Antibody variants against an SMI1/KNR4 family protein

The target is an SMI1/KNR4 family protein from Actinomycetes, or possibly one domain of it. Its binding site is made largely of loops, with some strand and helix residues, and mixes hydrophobic side chains with charged ones.

Target sequence: MSRIAELWAAGDVPEWDGLYRADGSAREVEIDSAALSWFDLGAPLDLEELLRGDPEGMTTYGIHPDCFAELPDGSGFVCGGDGAHGSEGFFARLDTDRNLVWVVSMGDSNPFEKVEVHGTAARFFNSLGNSIEIDLTDHDFQL

The starting binder is an antibody Fv: VH: QVQLVQSGAEVKKPGASVKVSCKAFGYTFTDYYIHWVRQAPGQGLEWVGWIDPEDGDTNYAQKFQGRVTMTRDTSISTAYMELSRLRSDDTAVYYCARTGDFPGVLLIWGQGTMVTVSS VL: DIQMTQSPSSVSASVGDRVTIACRASESILVNINWYQQRPGKAPQLLIYAAKKLESGVPSRFSGSGSGTDFTLTINSLQPEDFATYYCQQGVIPPLTFGGGTKLEIK

Predicted starting complex, target first:
């Protein structure tokens, strides 16, 4: 089990902004705070190295009940919510057994409170009504 | 301190309606969901629904859909639950509860409002 | 709807005992289970959220475990104030649902 899968199963996500995949790969994520007018994937991250430097670099996640949806193709689910602090947010993809496929954790996105799924795209809305839309079939989330 | 104070006990006849209030103190009312949970005498807890006080959005358990209406008045930091077409099996203590940091976690509970429906 | 099956429905125990209460969800709820304590005539109080996270002010003799569908609440070294009814609750998929409760009585 990858380190991110262990954290997720314990109810935690990393504090560093990133896309963390269940296979153990990760990438930096950059956003313009809670406005969410842009969302970019950056350089590779090494979660194991980050946790060695700060073993407590994680936060409790909570799924928002309105931010949970089954994918129309039957391949699994998407969800989102918040961390322990009011500026934190996340969204994630789960497989058919609801195991983690990937999670995006962000320190200043605000919480995600709603998701809409349209075909192969998912749109996640934060507490201000701003959103990120991604293509679930694209490795880089591009539409 | 953070607290929720509910309206007093009600005695109703079958077919009537009841409206329970839940006044919030000590925090920004629109920042957290309000849930409603009931408990029949000697029984367990049953979720009725929630309201987002910011925009008035609601989610009701299917069992209550069509009979329950949740509203709020942000000017007085008060949430309301109205249950219509009352039956004897609606007799219960009705609680309002505010979430903590996570919207599915019920942290701050009101004192409860006993609603008795008797013929 | 997700059914939460809680067992046992009641348990008798003595001060100092270790008590374990089980809760099973009909579908995976990940770690989104919460545990509440309710004393007679009082509103419920949150003990544990996210399966194993203790709410502020809750004694460390309370612990939670599990992920997916099978969860437990454990009380180590039972105290007189712990005699109450305990409920699990899933907080991820509406309608939010509670277990049937476990009444913990003094032996």
């Amino acid at each position: 089990m990858s380190r991110i899968a262990e954290l997720w199963a314990a109810g935690d996500v990393p504090e560093w902004d990133g896309l963390y995949r269940a296979d153990g790969s990760a990438r930096e994520v950059e956003i313009d705070s809670a406005a969410l007018s842009w969302f970019d994937l950056g350089a590779p991250l090494d979660l194991e190295e980050l946790l060695r430097g700060d073993p407590e670099g994680m936060t409790t996640y909570g799924i928002h009940p309105d931010c949970f949806a089954e994918l129309p193709d039957g391949s699994g689910f998407v969800c989102g919510g918040d961390g322990a602090h009011g500026s934190e947010g996340f969204f994630a993809r789960l497989d058919t057994d609801r195991n983690l496929v990937w999670v995006v954790s962000m320190g200043d996105s605000n919480p995600f409170e709603k998701v809409e799924v349209h075909g192969t795209a998912a749109r996640f809305f934060n507490s201000l009504g701003n959103s990120i839309e991604i293509d679930l079939t694209d490795h880089d989330f591009q539409l | 301190q953070v607290q929720l104070v509910q309206s007093g006990a009600e005695v109703k006849k079958p077919g009537a309606s009841v409206k329970v209030s839940c006044k919030a103190f000590g925090y920004t009312f629109t920042d957290y969901y309000i849930h409603w949970v009931r408990q029949a005498p000697g029984q367990g807890l049953e979720w009725v629904g929630w309201i987002d006080p910011e925009d008035g959005d609601t989610n009701y358990a299917q069992k209550f859909q069509g009979r329950v209406t949740m509203t709020r008045d942000t000017s007085i930091s008060t949430a309301y639950m109205e249950l219509s077409r009352l039956r004897s099996d609606d007799t219960a203590v009705y609680y309002c509860a505010r979430t903590g940091d996570f919207p599915g976690v019920l942290l701050i509970w009101g004192q409860g409002t006993m609603v008795t429906v008797s013929s | 709807d997700i059914q939460m099956t809680q067992s046992p429905s009641s348990v008798s125990a003595s001060v100092g005992d270790r008590v374990t209460i089980a809760c099973r969800a009909s579908e995976s709820i990940l770690v989104n289970i919460n545990w509440y304590q309710q004393r007679p005539g009082k509103a419920p109080q949150l003990l544990i959220y996210a399966a194993k996270k203790l709410e502020s002010g809750v004694p460390s003799r309370f612990s939670g475990s599990g992920s997916g569908t099978d969860f437990t609440l454990t009380i180590n070294s039972l105290q007189p104030e712990d005699f109450a009814t305990y409920y699990c609750q899933q907080g991820v998929i509406p309608p939010l649902t509670f277990g049937g409760g476990t009444k913990l009585e003094i032996k």

Binder residues carry H: for the heavy chain or L: for the light chain, and target residues have no prefix. Numbering runs sequentially along each chain rather than following an antibody scheme. All structures and effects on binding come from computational predictions of the interface, and none is measured. Each variant is built on, and compared with, the best design so far, called the incumbent.

1. What does H:Pro103→Asn/L:Pro94→Thr do to the starting design? Predicted binding is stronger, and the variant becomes the incumbent. In CDR-H3, H:Pro103 rests against His64 and Pro65, whereas asparagine keeps the His64 contact and adds a hydrogen bond to it. In CDR-L3, threonine only grazes Pro65, where proline packed. An unfavorable approach of H:Asp57 to Asp66 also disappears, and L:Val31 loosens from Gly11 and Tyr61. Better polar pairing may explain the gain, but neither mutation is isolated.

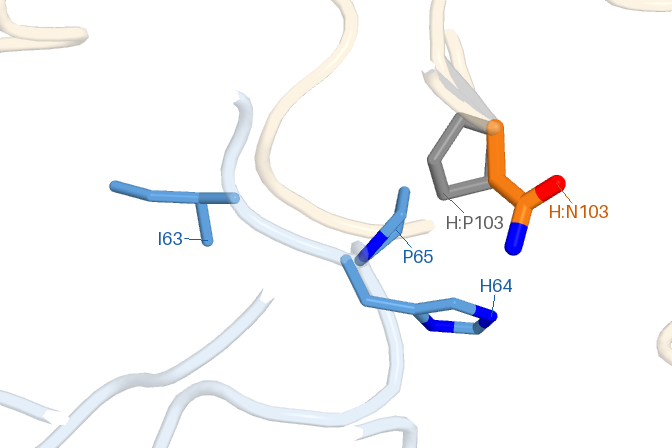
H:Pro103→Asn is shown with the old side chain in gray, the new one in orange, and target residues Ile63, His64 and Pro65 in blue. Dashes in these pictures mark polar contacts in a single prediction; the text follows the consensus of the predictions, so the two can differ.

2. How does L:Lys52→Val/L:Lys53→Asn fare in CDR-L2? It comes out behind in the prediction. Neither residue at L:52 holds a steady target contact. L:Lys53, however, forms a salt bridge with Asp12 and both packs against and hydrogen-bonds to Thr60. The shorter, neutral asparagine merely brushes Thr60, which probably accounts for the loss.

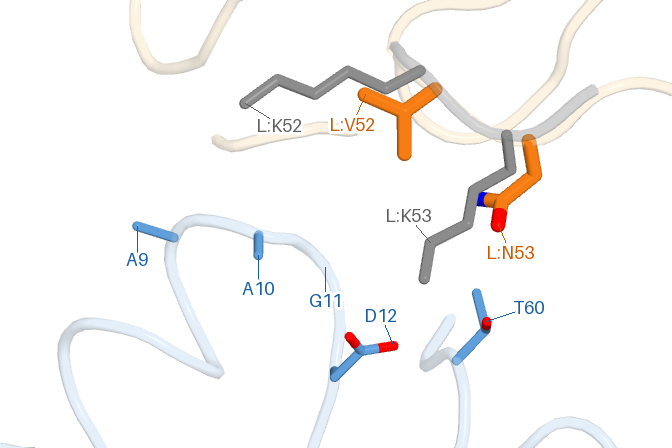
L:Lys52→Val/L:Lys53→Asn appears with target residues Gly11, Asp12 and Thr60.

3. What follows from H:Phe102→Pro/L:Lys53→Leu? Predicted affinity is far lower. In the incumbent, the CDR-H3 phenylalanine lies across Thr60, Tyr61, Gly62, Asp82 and Gly83. The variant cannot be placed reliably on the target, so its contacts are unknown. Proline presumably covers less of that surface, and leucine has no charge to pair with Asp12.

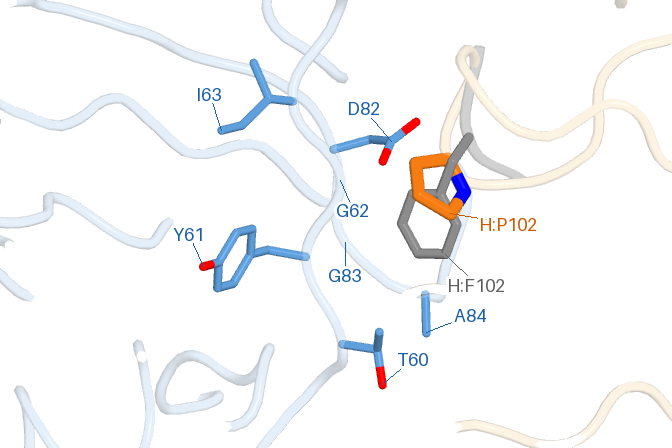
H:Phe102→Pro is drawn with the target stretches Thr60 to Ile63 and Asp82 to Ala84.

4. How does CDR-L1 respond to L:Glu27→Trp/L:Ser28→Glu? Predicted binding is much weaker. Both original residues hold Arg98, the glutamate through a salt bridge and the serine through a backbone hydrogen bond. No dependable arrangement emerges for the variant, which suggests that an acid moved one position along, beside a bulky tryptophan, cannot reproduce this grip.

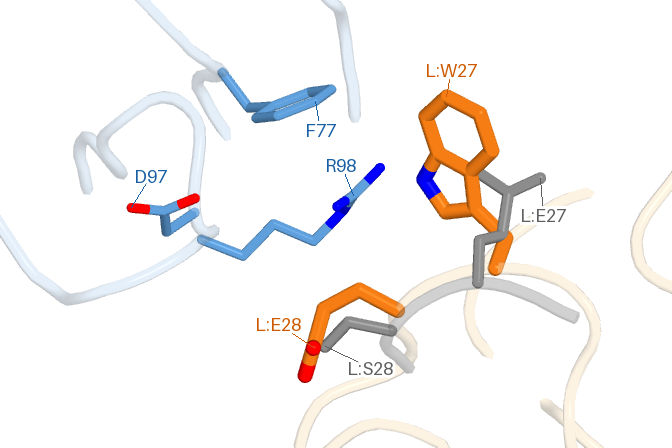
L:Glu27→Trp/L:Ser28→Glu is shown with target residues Phe77, Asp97 and Arg98.

5. What is the effect of H:Tyr33→Ser/H:Asn103→Pro? The pair is expected to reduce affinity. H:Tyr33, in CDR-H1, and H:Asn103 each pack against His64 and hydrogen-bond to it. The small serine makes no lasting contact, while the restored proline touches His64, Pro65 and Asp82 without a hydrogen bond. Its packing apparently fails to offset what is lost around His64.

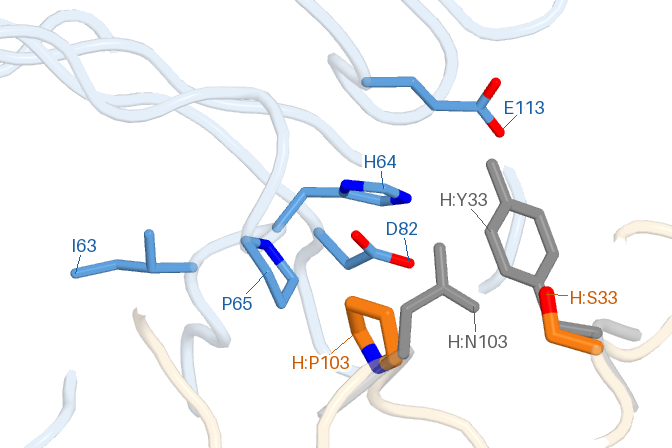
H:Tyr33→Ser/H:Asn103→Pro appears with target residues His64, Pro65, Asp82 and Glu113.

6. Where does H:Trp50→Leu/L:Val92→Tyr stand? It comes out far behind in the prediction. The CDR-H2 tryptophan spans His64, Pro65 and Asp66, and the CDR-L3 valine meets Ile63 and Phe68. Losing the broad indole ring is a plausible cause, but the variant's placement is uncertain and the two effects cannot be separated.

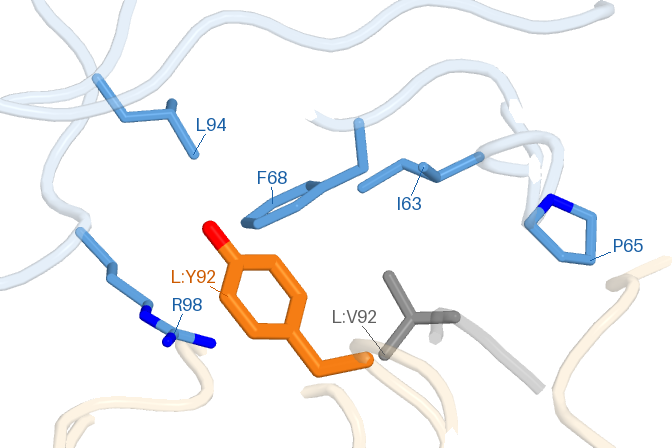
L:Val92→Tyr is drawn with target residues Ile63, Phe68, Leu94 and Arg98.

7. What happens with H:Asp101→Gly/L:Tyr49→Val? Predicted affinity decreases sharply. H:Asp101, in CDR-H3, only skims Asp82 and Ala84, as the framework residue L:Tyr49 does Thr60. Such light contacts do not explain the result, and the variant yields no trustworthy complex. One or both residues may support the shape of the binding loops.

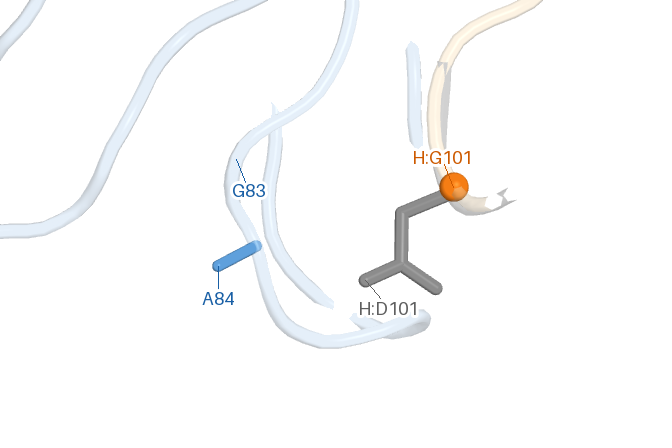
H:Asp101→Gly is shown with target residues Gly83 and Ala84.

8. What does L:Leu30→Gln do alone? It is expected to reduce affinity greatly. This CDR-L1 leucine sits against Leu94 and Arg98, and with glutamine the binder finds no clear position. The likely reason is that a polar amide is a poor match for Leu94 and the hydrocarbon stem of Arg98.

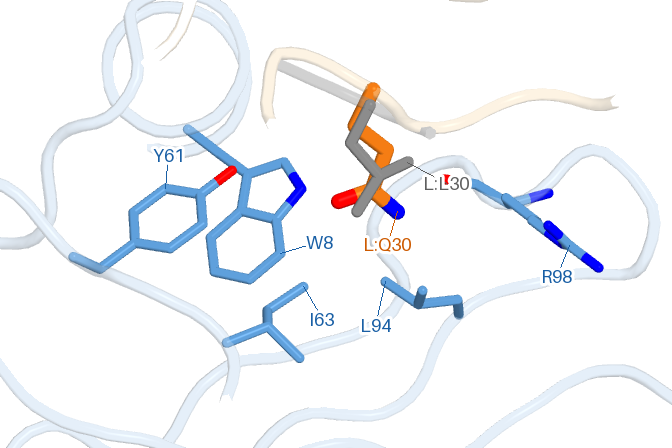
L:Leu30→Gln is laid onto the earlier design's pose, with target residues Trp8, Tyr61, Ile63, Leu94 and Arg98.

9. How does L:Val31→Ile/L:Lys52→Asp compare? Predicted affinity is lower. In CDR-L1, valine lightly touches Ala9, Gly11 and Tyr61, and the larger isoleucine settles against Gly11. Position L:52 still has no steady contact, yet neighboring L:Lys53 loses its salt bridge with Asp12. The new acid may divert that lysine or repel Asp12.

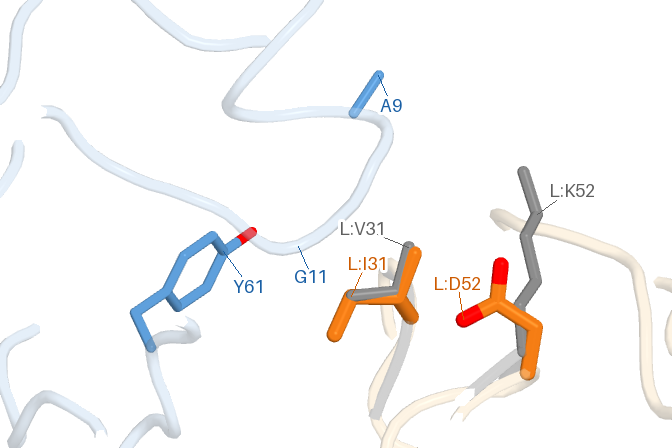
L:Val31→Ile/L:Lys52→Asp appears with target residues Ala9, Gly11 and Tyr61.

10. What comes of the hydrophobic exchange H:Phe102→Leu/L:Leu30→Phe? Predicted binding is far weaker. The mutations take a flat ring off the surface around Gly62 and Gly83 and add one where leucine met Leu94 and Arg98. The resulting complex is too uncertain to read, but shape seems to matter beyond hydrophobicity at one or both positions.

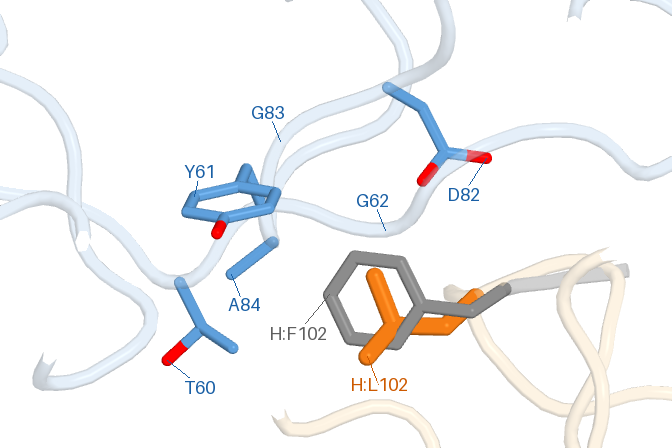
H:Phe102→Leu is drawn with the target stretches Thr60 to Gly62 and Asp82 to Ala84.

11. How does CDR-L3 take L:Val92→Leu/L:Leu96→Pro? Predicted affinity decreases. In the incumbent, L:Val92 contacts Ile63 and Phe68, and L:Leu96 contacts Pro65. The variant has no reliable bound structure. Proline might remove the Pro65 contact or distort the loop, though a cost from the new leucine cannot be excluded.

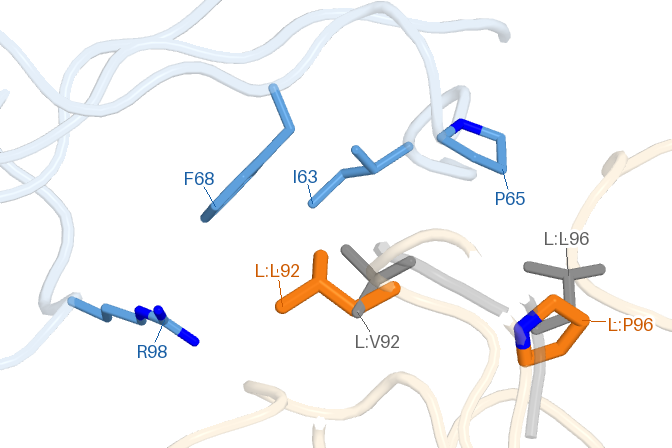
L:Val92→Leu/L:Leu96→Pro is shown with target residues Ile63, Pro65, Phe68 and Arg98.

12. What about H:Trp50→Tyr/L:Ser28→Ala? Predicted affinity is much lower. Tyrosine offers a smaller ring to the His64 to Asp66 stretch, and alanine removes a hydroxyl beside Arg98. How the variant sits is unresolved. Since alanine can still make backbone hydrogen bonds, suspicion falls on the lost tryptophan, as in variant 6, although neither variant isolates it.

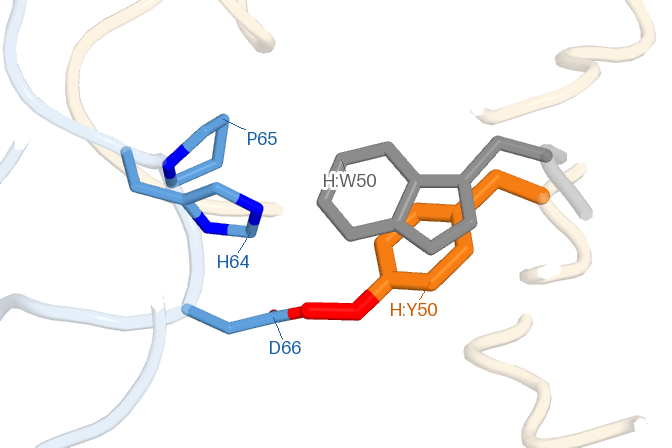
H:Trp50→Tyr appears with target residues His64, Pro65 and Asp66.

13. Where does H:Asn103→Thr/L:Lys53→Tyr land? It comes out about level in the prediction, so the incumbent stays. Threonine packs against His64 and Pro65 but lacks asparagine's hydrogen bond, and H:Asp57 again nears the like-charged Asp66. Tyrosine keeps the packing against Thr60 and replaces the Asp12 salt bridge with a hydrogen bond. A long, neutral hydrogen-bond donor can apparently serve at L:53, unless opposing effects cancel.

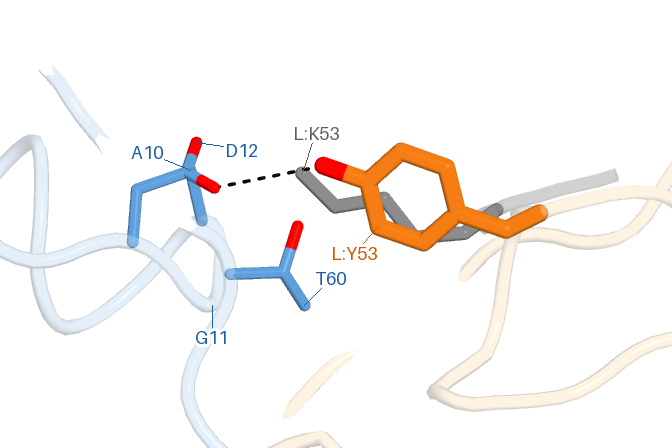
L:Lys53→Tyr is drawn with target residues Ala10, Gly11, Asp12 and Thr60.

14. What results from H:Tyr33→Glu/L:Leu30→Val? The variant falls far behind in the prediction. Glutamate removes the aromatic partner of His64, and valine shortens the side chain that reached Leu94 and Arg98. Either could loosen the interface, but there is no credible bound arrangement to show which.

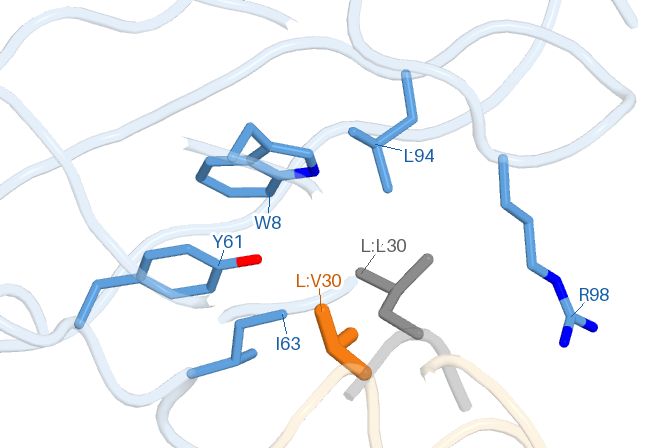
L:Leu30→Val is shown with target residues Trp8, Tyr61, Ile63, Leu94 and Arg98.

15. What does L:Asn32→Gln do alone? Predicted affinity increases greatly, and this variant becomes the incumbent. The CDR-L1 asparagine scarcely reaches Ile63, whereas glutamine packs against it and hydrogen-bonds to its backbone. One extra methylene seems to bring the same amide group within bonding distance. L:Thr94 also settles against Pro65.

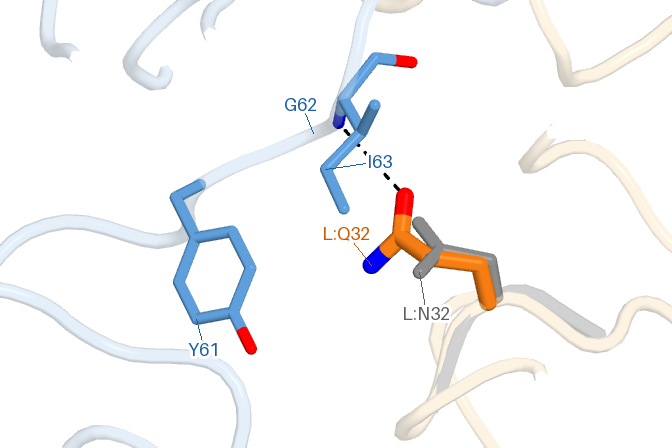
L:Asn32→Gln appears with target residues Tyr61, Gly62 and Ile63.

16. How does H:Asn103→Lys/L:Val92→Phe fare? The pair is expected to enhance affinity, and both mutations are kept. Lysine gives up the hydrogen bond to His64 but still lies against it, and it forms a salt bridge with Asp82. Phenylalanine keeps valine's contacts with Ile63 and Phe68 and extends to Arg98. L:Thr94 also gains a backbone-to-backbone hydrogen bond with Pro65 and a hydrogen bond to Asp66. Charge pairing and broader packing may both contribute.

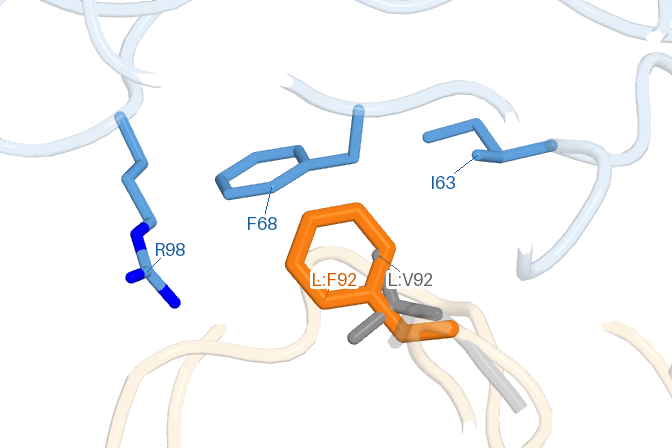
L:Val92→Phe is drawn with target residues Ile63, Phe68 and Arg98.

The best design overall is variant 16, with far stronger predicted binding than the start and a confidently modelled interface. Relative to the start, it carries H:Pro103→Lys/L:Asn32→Gln/L:Val92→Phe/L:Pro94→Thr.

Final sequence: VH: QVQLVQSGAEVKKPGASVKVSCKAFGYTFTDYYIHWVRQAPGQGLEWVGWIDPEDGDTNYAQKFQGRVTMTRDTSISTAYMELSRLRSDDTAVYYCARTGDFKGVLLIWGQGTMVTVSS VL: DIQMTQSPSSVSASVGDRVTIACRASESILVQINWYQQRPGKAPQLLIYAAKKLESGVPSRFSGSGSGTDFTLTINSLQPEDFATYYCQQGFITPLTFGGGTKLEIK

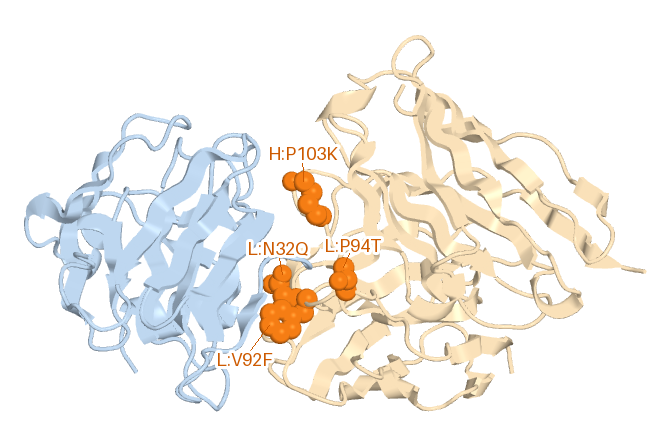
The final complex has the target in pale blue and the binder in pale orange, with side chains that differ from the start as orange spheres.

The predictions favor a binder that surrounds the target's Thr60 to Asp66 stretch with aromatic rings and well-placed polar groups. H:Phe102 covers the surface around Gly62 and Gly83, H:Tyr33 and H:Trp50 meet His64, and L:Thr94 and L:Leu96 meet Pro65. The clearest single gain comes from glutamine at L:32, an amide long enough to reach the Ile63 backbone. The hydrophobic patch of Ile63, Phe68 and Leu94 is best served by leucine at L:30 and phenylalanine at L:92, the latter tested only alongside H:Lys103.

Around this core, the predictions favor complementary charges: H:Lys103 for Asp82, L:Glu27 with neighboring L:Ser28 for Arg98, and lysine, or perhaps tyrosine, at L:53 for Asp12. They weigh directly against polar glutamine at L:30. On the less certain evidence of paired mutations, they also discourage shrinking the heavy-chain aromatics, shifting the acid that faces Arg98, placing an acid at L:52 or proline at L:96, and replacing H:Asp101 and L:Tyr49 together, however little those two touch the target.